The target was a DUF952 domain-containing protein from Chitinophagaceae.

Target sequence: MDSQVIYHLTTVEEWEDAQDKGSYEPPSFQREGFVHCCTQEQLESVQERHFKGQENLVKLVIDPSLLNQKLQYDRDEQLQQEFPHVYGPLNLSAVIEIVFLAPITSDKENIDNRRVD

Starting nanobody binder: QLQLVESGGGLVQAGGSLRLSCTASGRTSTMGWFRQGPGKEREFVARIGWSGSKTYYADSVKGRFTISRDNAKNTLYLQMNSLKSEDTAVYYCAARDLLRVTPRGSYDSWGKGTRVTVSS

Structure prediction before any mutation:
């Protein structure tokens, strides 16, 4: 098992709900049966494509060795990339760090992976 | 450690109103108010999620108390209207740290409380 962390972007509200339930199932989980994750290199693109302008965003830092569900890298044909997918509810014990993210609101060429406290 | 400081308590006549505030030293997710009356155990009063849209109230205060928050100021509020003698208590602010994984149903930090006395 590779020790490199993977990431999941979600809203504060969805994360609050997960902590209340004791496990994390994003809205897409009911349809797809897995949790979409990404690598460090994929983060900026994911935030820009799916979360542009959102002010309530958190990054979950996930240690794959702590997952209690299958981790599988699946190919996205449109992006020609492989993304880590967790096939089952994300156990909260696998989340080793939580980072509040600044919204991407600039029309500039650069997209910062800046942390916002 | 996340620090919470309550204010706004005091003496008020039955039927009156009072507004409590709680300022947090950092970013919070879920926040709530609890109270402990004379000779009673601490009880839940109200809870609010980060966005302010998910609120929950104890039955004894529904319709009279309103919980709200201002995330820019890291401040939680409790507007208490139509106060009754049974609302007399020390009111405690509680919060979950946004950047920590917290066990279900628990809070990371508690304030020291602010006293509310409702006289008849």

All structures and binding outcomes described here were predicted by computation, and none was measured in an experiment.

## Step 1: S29D and L99F

The binder's Ser29 rested against target Glu16, and its Leu99 against the target strand formed by Ile98, Val99 and Phe100. For S29D with L99F, predicted binding was lower. No reliable pose emerged. Aspartate may have repelled Glu16, although the phenylalanine could also have been responsible.

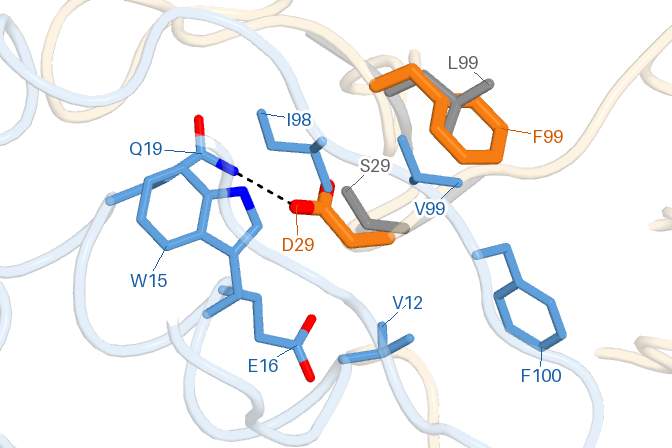
S29D and L99F near target Glu16 and Ile98 to Phe100, with old side chains gray, new ones orange and target residues blue. Only one of the repeated predictions is pictured each time, with dashes for its possible hydrogen bonds; a bond that most other predictions lack is treated as absent in the text.

## Step 2: S29Y and K54Y

Tyrosines replaced Ser29, beside target Glu16, and Lys54, which formed a salt bridge with target Asp17. The pair was predicted to render the binder less potent than the baseline, still the starting design. Its placement became uncertain, perhaps through crowding at position 29 or loss of the charge pair.

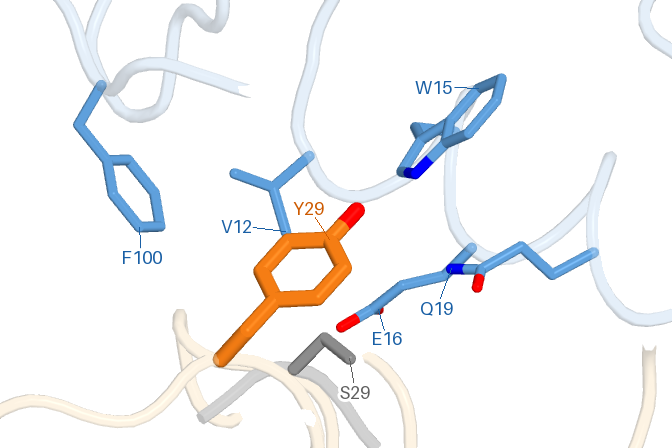
S29Y near target Trp15, Glu16 and Gln19.

## Step 3: S29T and R104P

Ser29 touched target Glu16, while Arg104 lay against target Asp20 and Lys21 and hydrogen-bonded to their backbone. For the S29T and R104P variant, modelled binding improved greatly, and it became the baseline.

Thr29 stayed against Glu16, and Pro104 against Asp20. The binder's Thr30 gained a hydrogen bond to Glu16 and its Leu98 reached target Val58, while Ser51 stopped packing against target Glu13. Branched threonine and cyclic proline both restrict backbone motion and may have steadied the loops, but their contributions could not be separated.

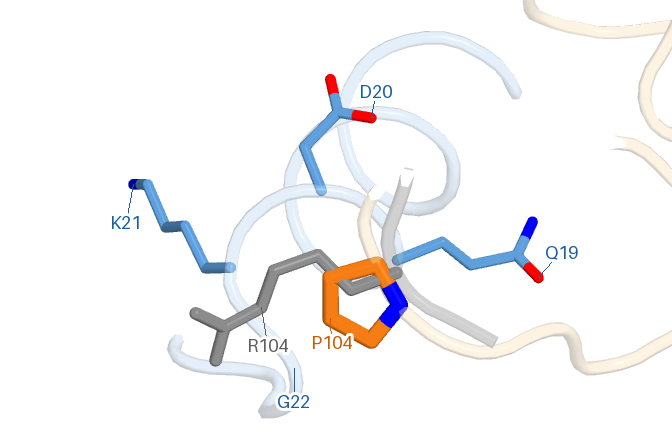
R104P beside target Asp20, Lys21 and Gly22.

## Step 4: K54L and P104L

Leucines replaced Lys54, the partner of target Asp17, and Pro104, which touched target Asp20. Computed binding was much lower, with no dependable pose. Losing a salt bridge, loosening the loop, or both could have accounted for this.

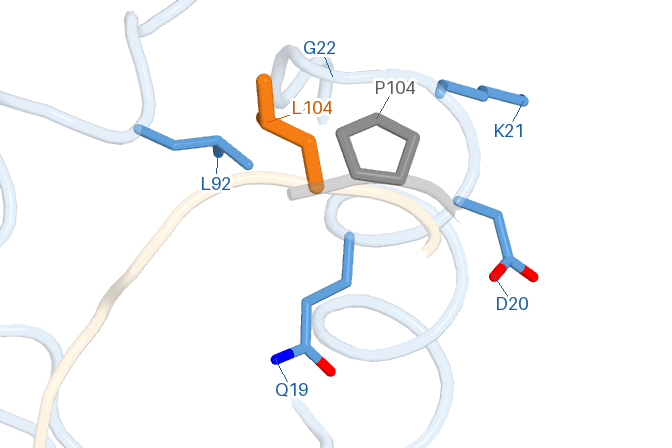
P104L near target Gln19 to Gly22 and Leu92.

## Step 5: L99Y and T102V

In the baseline, Leu99 touched target Ile98, and Thr102 made a backbone hydrogen bond with target Gln19. L99Y with T102V was expected to make the binder more potent, and both were carried forward.

Tyr99 lay against target Val99 and Phe100. Val102 kept the bond to Gln19, as backbone bonds often survive a change of side chain, while the binder's Val101 left target Val95. The aromatic ring plausibly suited this hydrophobic strand, although Val102 may have contributed too.

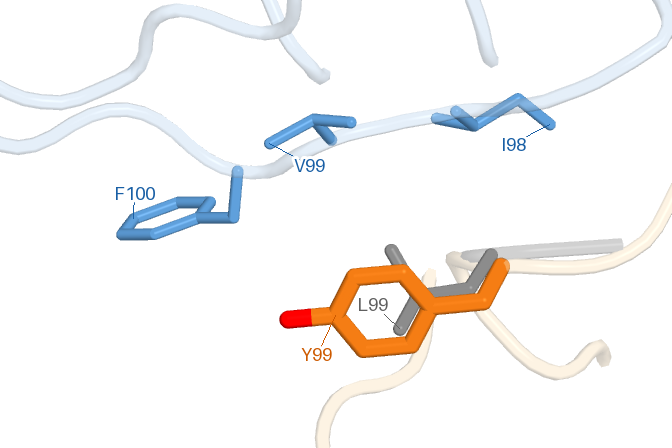
L99Y beside target Ile98, Val99 and Phe100.

## Step 6: W50M and V101Y

Trp50 contacted target Val12 and Asn56 and made a backbone hydrogen bond with Glu16, while Val101 sat against target Trp15 and Leu92. For the W50M and V101Y variant, binding probably deteriorated sharply. The binder could not be placed reliably. Methionine may have lacked the necessary broad surface, or tyrosine may have overfilled the valine's space.

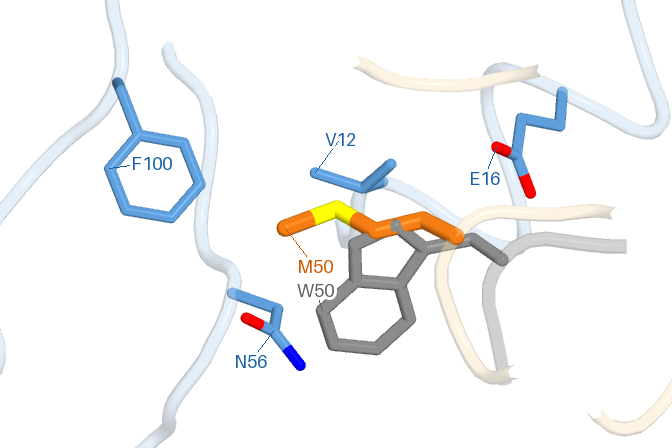
W50M near target Val12, Glu16 and Asn56.

## Step 7: L98N and Y99W

Leu98 touched target Val12 and Phe100, and Tyr99 touched target Val99 and Phe100. For L98N with Y99W, predicted binding was much lower. No clear pose was found. Polar asparagine was probably a poor match for these nonpolar neighbours, and tryptophan's bulk may have added to the problem.

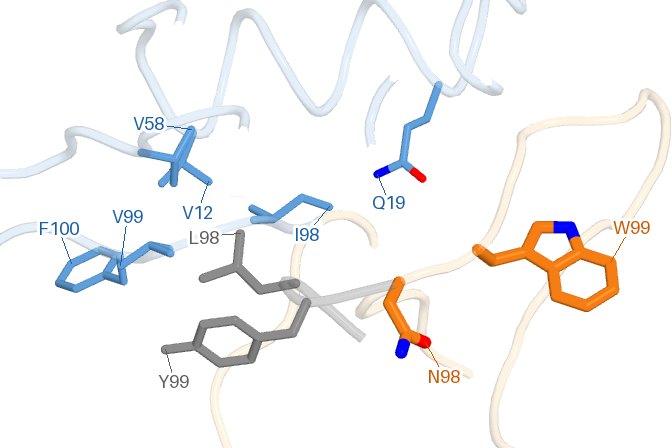
L98N and Y99W laid onto the baseline pose, near target Val12, Val99 and Phe100.

## Step 8: I48V and Y99E

Ile48 only grazed target Glu16, whereas Tyr99 covered target Val99 and Phe100. I48V with Y99E was predicted to leave the binder less potent than the baseline.

Val48 made no consistent contact. Glu99 touched target Ile98 and hydrogen-bonded to the backbone of Phe100. Trp50 reached target Glu13 and Val101 reached target Val95, but Ser51 lost a hydrogen bond to Glu13. The new contacts may not have repaid the loss of aromatic packing.

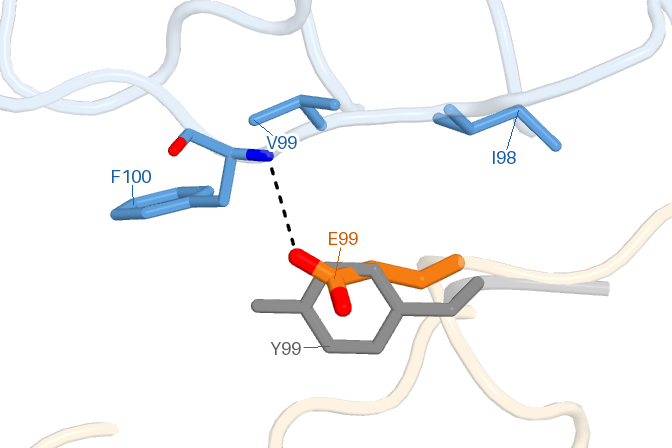
Y99E beside target Ile98, Val99 and Phe100.

## Step 9: G49L and S51N

Gly49 lay just within reach of target Glu16, and Ser51 hydrogen-bonded to target Glu13. For the G49L and S51N variant, modelled binding deteriorated greatly, and the pose was unresolved. Both residues grew, possibly beyond the room available beside the target helix.

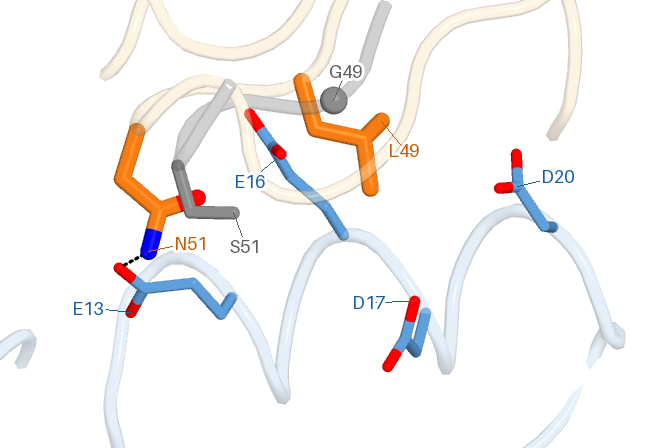
G49L and S51N near target Glu13, Glu16 and Asp17.

## Step 10: Y99E and V101I

Tyr99 rested on target Val99 and Phe100, and Val101 on target Trp15 and Leu92. For Y99E with V101I, computed binding was lower.

Glu99, Trp50 and Ser51 behaved as in step 8, and Ile101 touched target Val95 instead of the valine's partners. Two setbacks sharing Y99E suggested that a charge suited the strand poorly, though neither tested it alone.

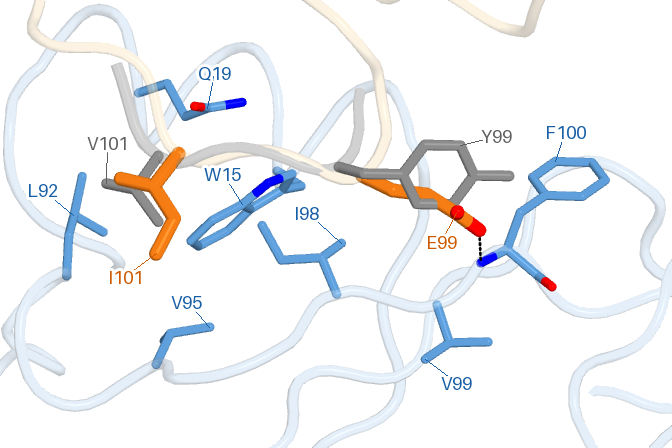
Y99E and V101I near target Trp15, Leu92, Val95 and Phe100.

## Step 11: W50K and V101I

Lysine replaced Trp50, which met target Val12, Glu16 and Asn56, and isoleucine again replaced Val101 beside target Trp15 and Leu92. The pair was expected to render the binder far less potent. It yielded no trustworthy pose. Together with step 6, this suggested a need for the tryptophan ring, although position 101 had changed both times.

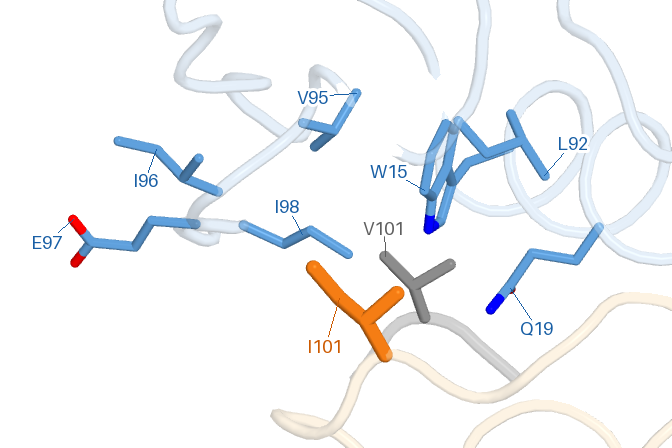
V101I near target Trp15, Leu92 and Val95.

## Step 12: I48V and G49D

Ile48 and Gly49 each brushed target Glu16. For the I48V and G49D variant, binding probably deteriorated. Val48 remained marginal, but Asp49 brought a negative charge close to Glu16, making repulsion a likely cause. Again, target Glu13 gained contact with the binder's Trp50 and lost its bond to Ser51.

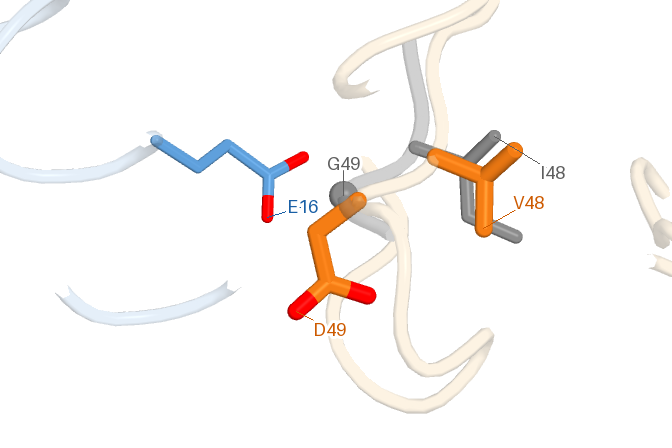
I48V and G49D beside target Glu16.

## Step 13: R27Q and R96T

Arg27 leaned on target Phe100, and Arg96 formed a salt bridge with target Asp20. For R27Q with R96T, predicted binding was much lower. No convincing pose remained. Threonine could not form that bridge, and shedding positive charge probably reduced attraction to the acidic helix.

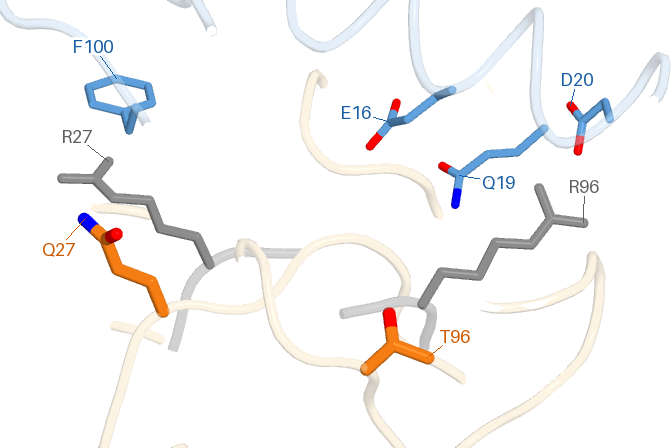
R27Q and R96T with target Asp20 and Phe100.

## Step 14: I48R and G49E

Arginine and glutamate replaced Ile48 and Gly49, both in faint contact with target Glu16. The replacements were predicted to make the binder far less potent. Arg48 found no lasting target partner. Glu49 pressed against Glu16 and approached target Asp20, so it probably suffered both crowding and repulsion.

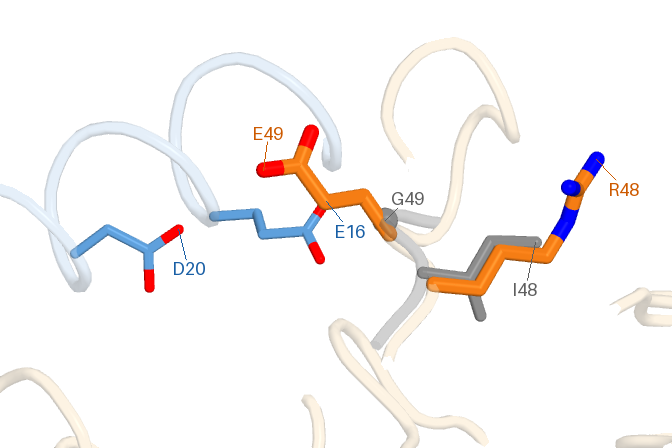
I48R and G49E near target Glu16 and Asp20.

## Step 15: T30R and Y99V

Thr30 hydrogen-bonded to target Glu16 through both backbone and side chain, and Tyr99 lay on target Val99 and Phe100. For the T30R and Y99V variant, computed binding deteriorated sharply.

Arg30 kept the backbone bond but traded the other for a salt bridge with target Asp20. The new valine touched only target Ile98, and contacts at target Glu13 shifted as in step 12. The added bridge apparently could not offset the lost bond and ring.

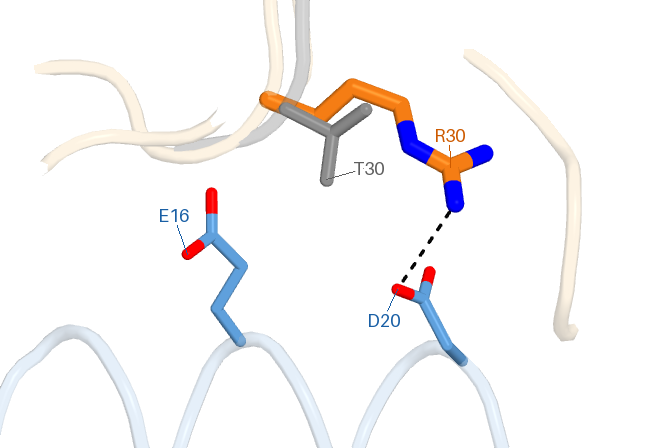
T30R beside target Glu16 and Asp20.

## Step 16: R27Y and P104D

Arg27 touched target Phe100, and in this baseline Pro104 touched target Gly22. For R27Y with P104D, modelled binding was much lower.

Tyr27 still met Phe100, but Asp104 had no stable contact. Val101 picked up target Val95 and Ile98, and the shift at target Glu13 recurred. A looser loop or a more negative binder facing an acidic surface may have been responsible.

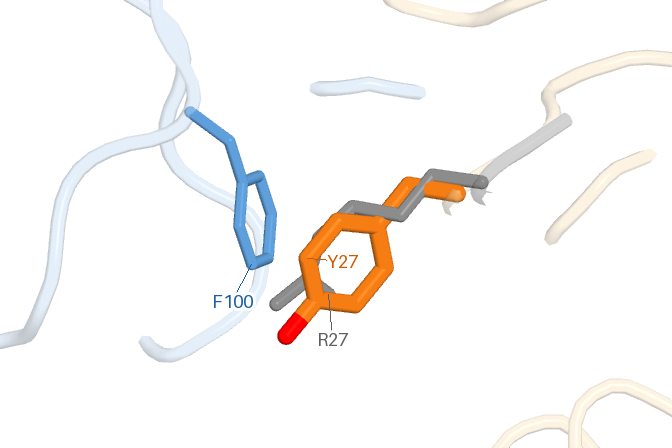
R27Y beside target Phe100.

## Step 17: R100K and P103S

The binder's Arg100 skimmed target Gln19 and Ile98, and its Pro103 scarcely reached Gln19. R100K with P103S was predicted to render the binder more potent, and this variant became the baseline.

Lys100 made a backbone hydrogen bond with Gln19, while Ser103 had no persistent contact. The binder's Thr29 and Arg96 both settled against Gln19, with Thr29 also hydrogen-bonding to it, although Leu98 left target Phe100. The benefit may have been indirect, coming from loops reseated around Gln19.

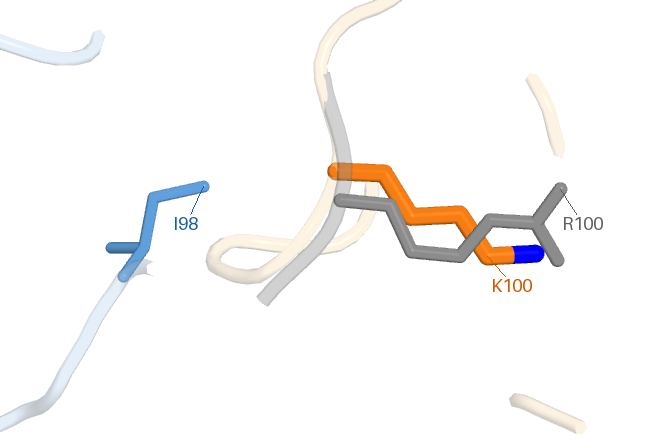
R100K near target Ile98.

## Step 18: T29S and G49R

Thr29 touched target Glu16 and Gln19, hydrogen-bonding to the latter, and Gly49 grazed Glu16. For the T29S and G49R variant, predicted binding deteriorated greatly.

Ser29 retained only Glu16. Arg49 lay against target Glu16 and Asp17 and formed salt bridges with Asp17 and Asp20. Trp50 and Leu98 reached target Phe100, and Val101 reached target Val95. However, Arg96 stopped packing against Asp20, and backbone bonds from Asp97 to target Gln19 and from Leu98 to target Trp15 disappeared. Even a complementary charge at position 49 may have displaced its neighbours, though T29S could have shared the blame.

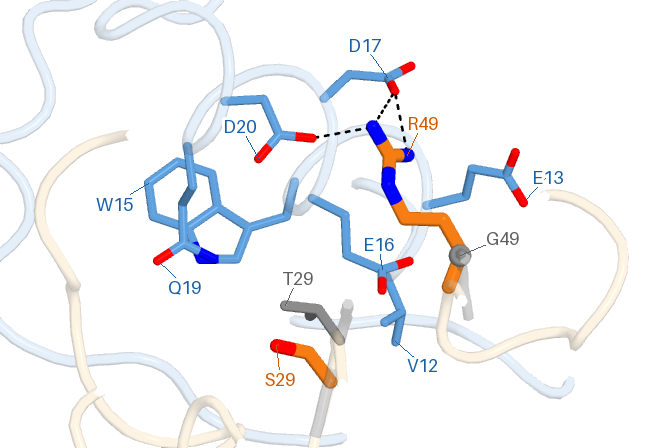
T29S and G49R near target Glu16, Asp17, Gln19 and Asp20.

## The final design and the target's preferences

The best design came from step 17 and was predicted to bind far better than the start. It carried S29T, L99Y, R100K, T102V, P103S and R104P.

Final sequence: QLQLVESGGGLVQAGGSLRLSCTASGRTTTMGWFRQGPGKEREFVARIGWSGSKTYYADSVKGRFTISRDNAKNTLYLQMNSLKSEDTAVYYCAARDLYKVVSPGSYDSWGKGTRVTVSS

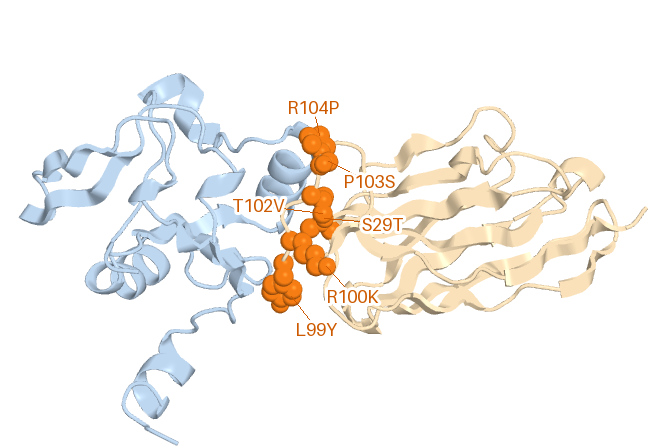
The final complex, with the target pale blue, the binder pale orange and side chains differing from the start as orange spheres.

Because replacements came in pairs, preferences at single positions remained inferences. Against the target's acidic helix, the predictions favored threonines at binder positions 29 and 30 to hydrogen-bond with Gln19 and Glu16, and arginine at 96 to pair with Asp20. Backbone bonds from binder positions 97 and 100 also converged on Gln19, in a loop that fared best with Lys100, Val102, Ser103 and Pro104.

For packing, they favored Trp50 and Leu98 against target Val12, Tyr99 along the target's Ile98 to Phe100 strand, Arg27 against target Phe100, and compact Val101 against target Trp15 and Leu92.

They disfavored designs that added acidic residues, removed the charge of binder Arg27, Lys54 or Arg96, or gave up the rings of Trp50 or Tyr99. They also favored leaving binder position 49 as glycine, since every variant with a side chain there, whether nonpolar, acidic or basic, fared worse.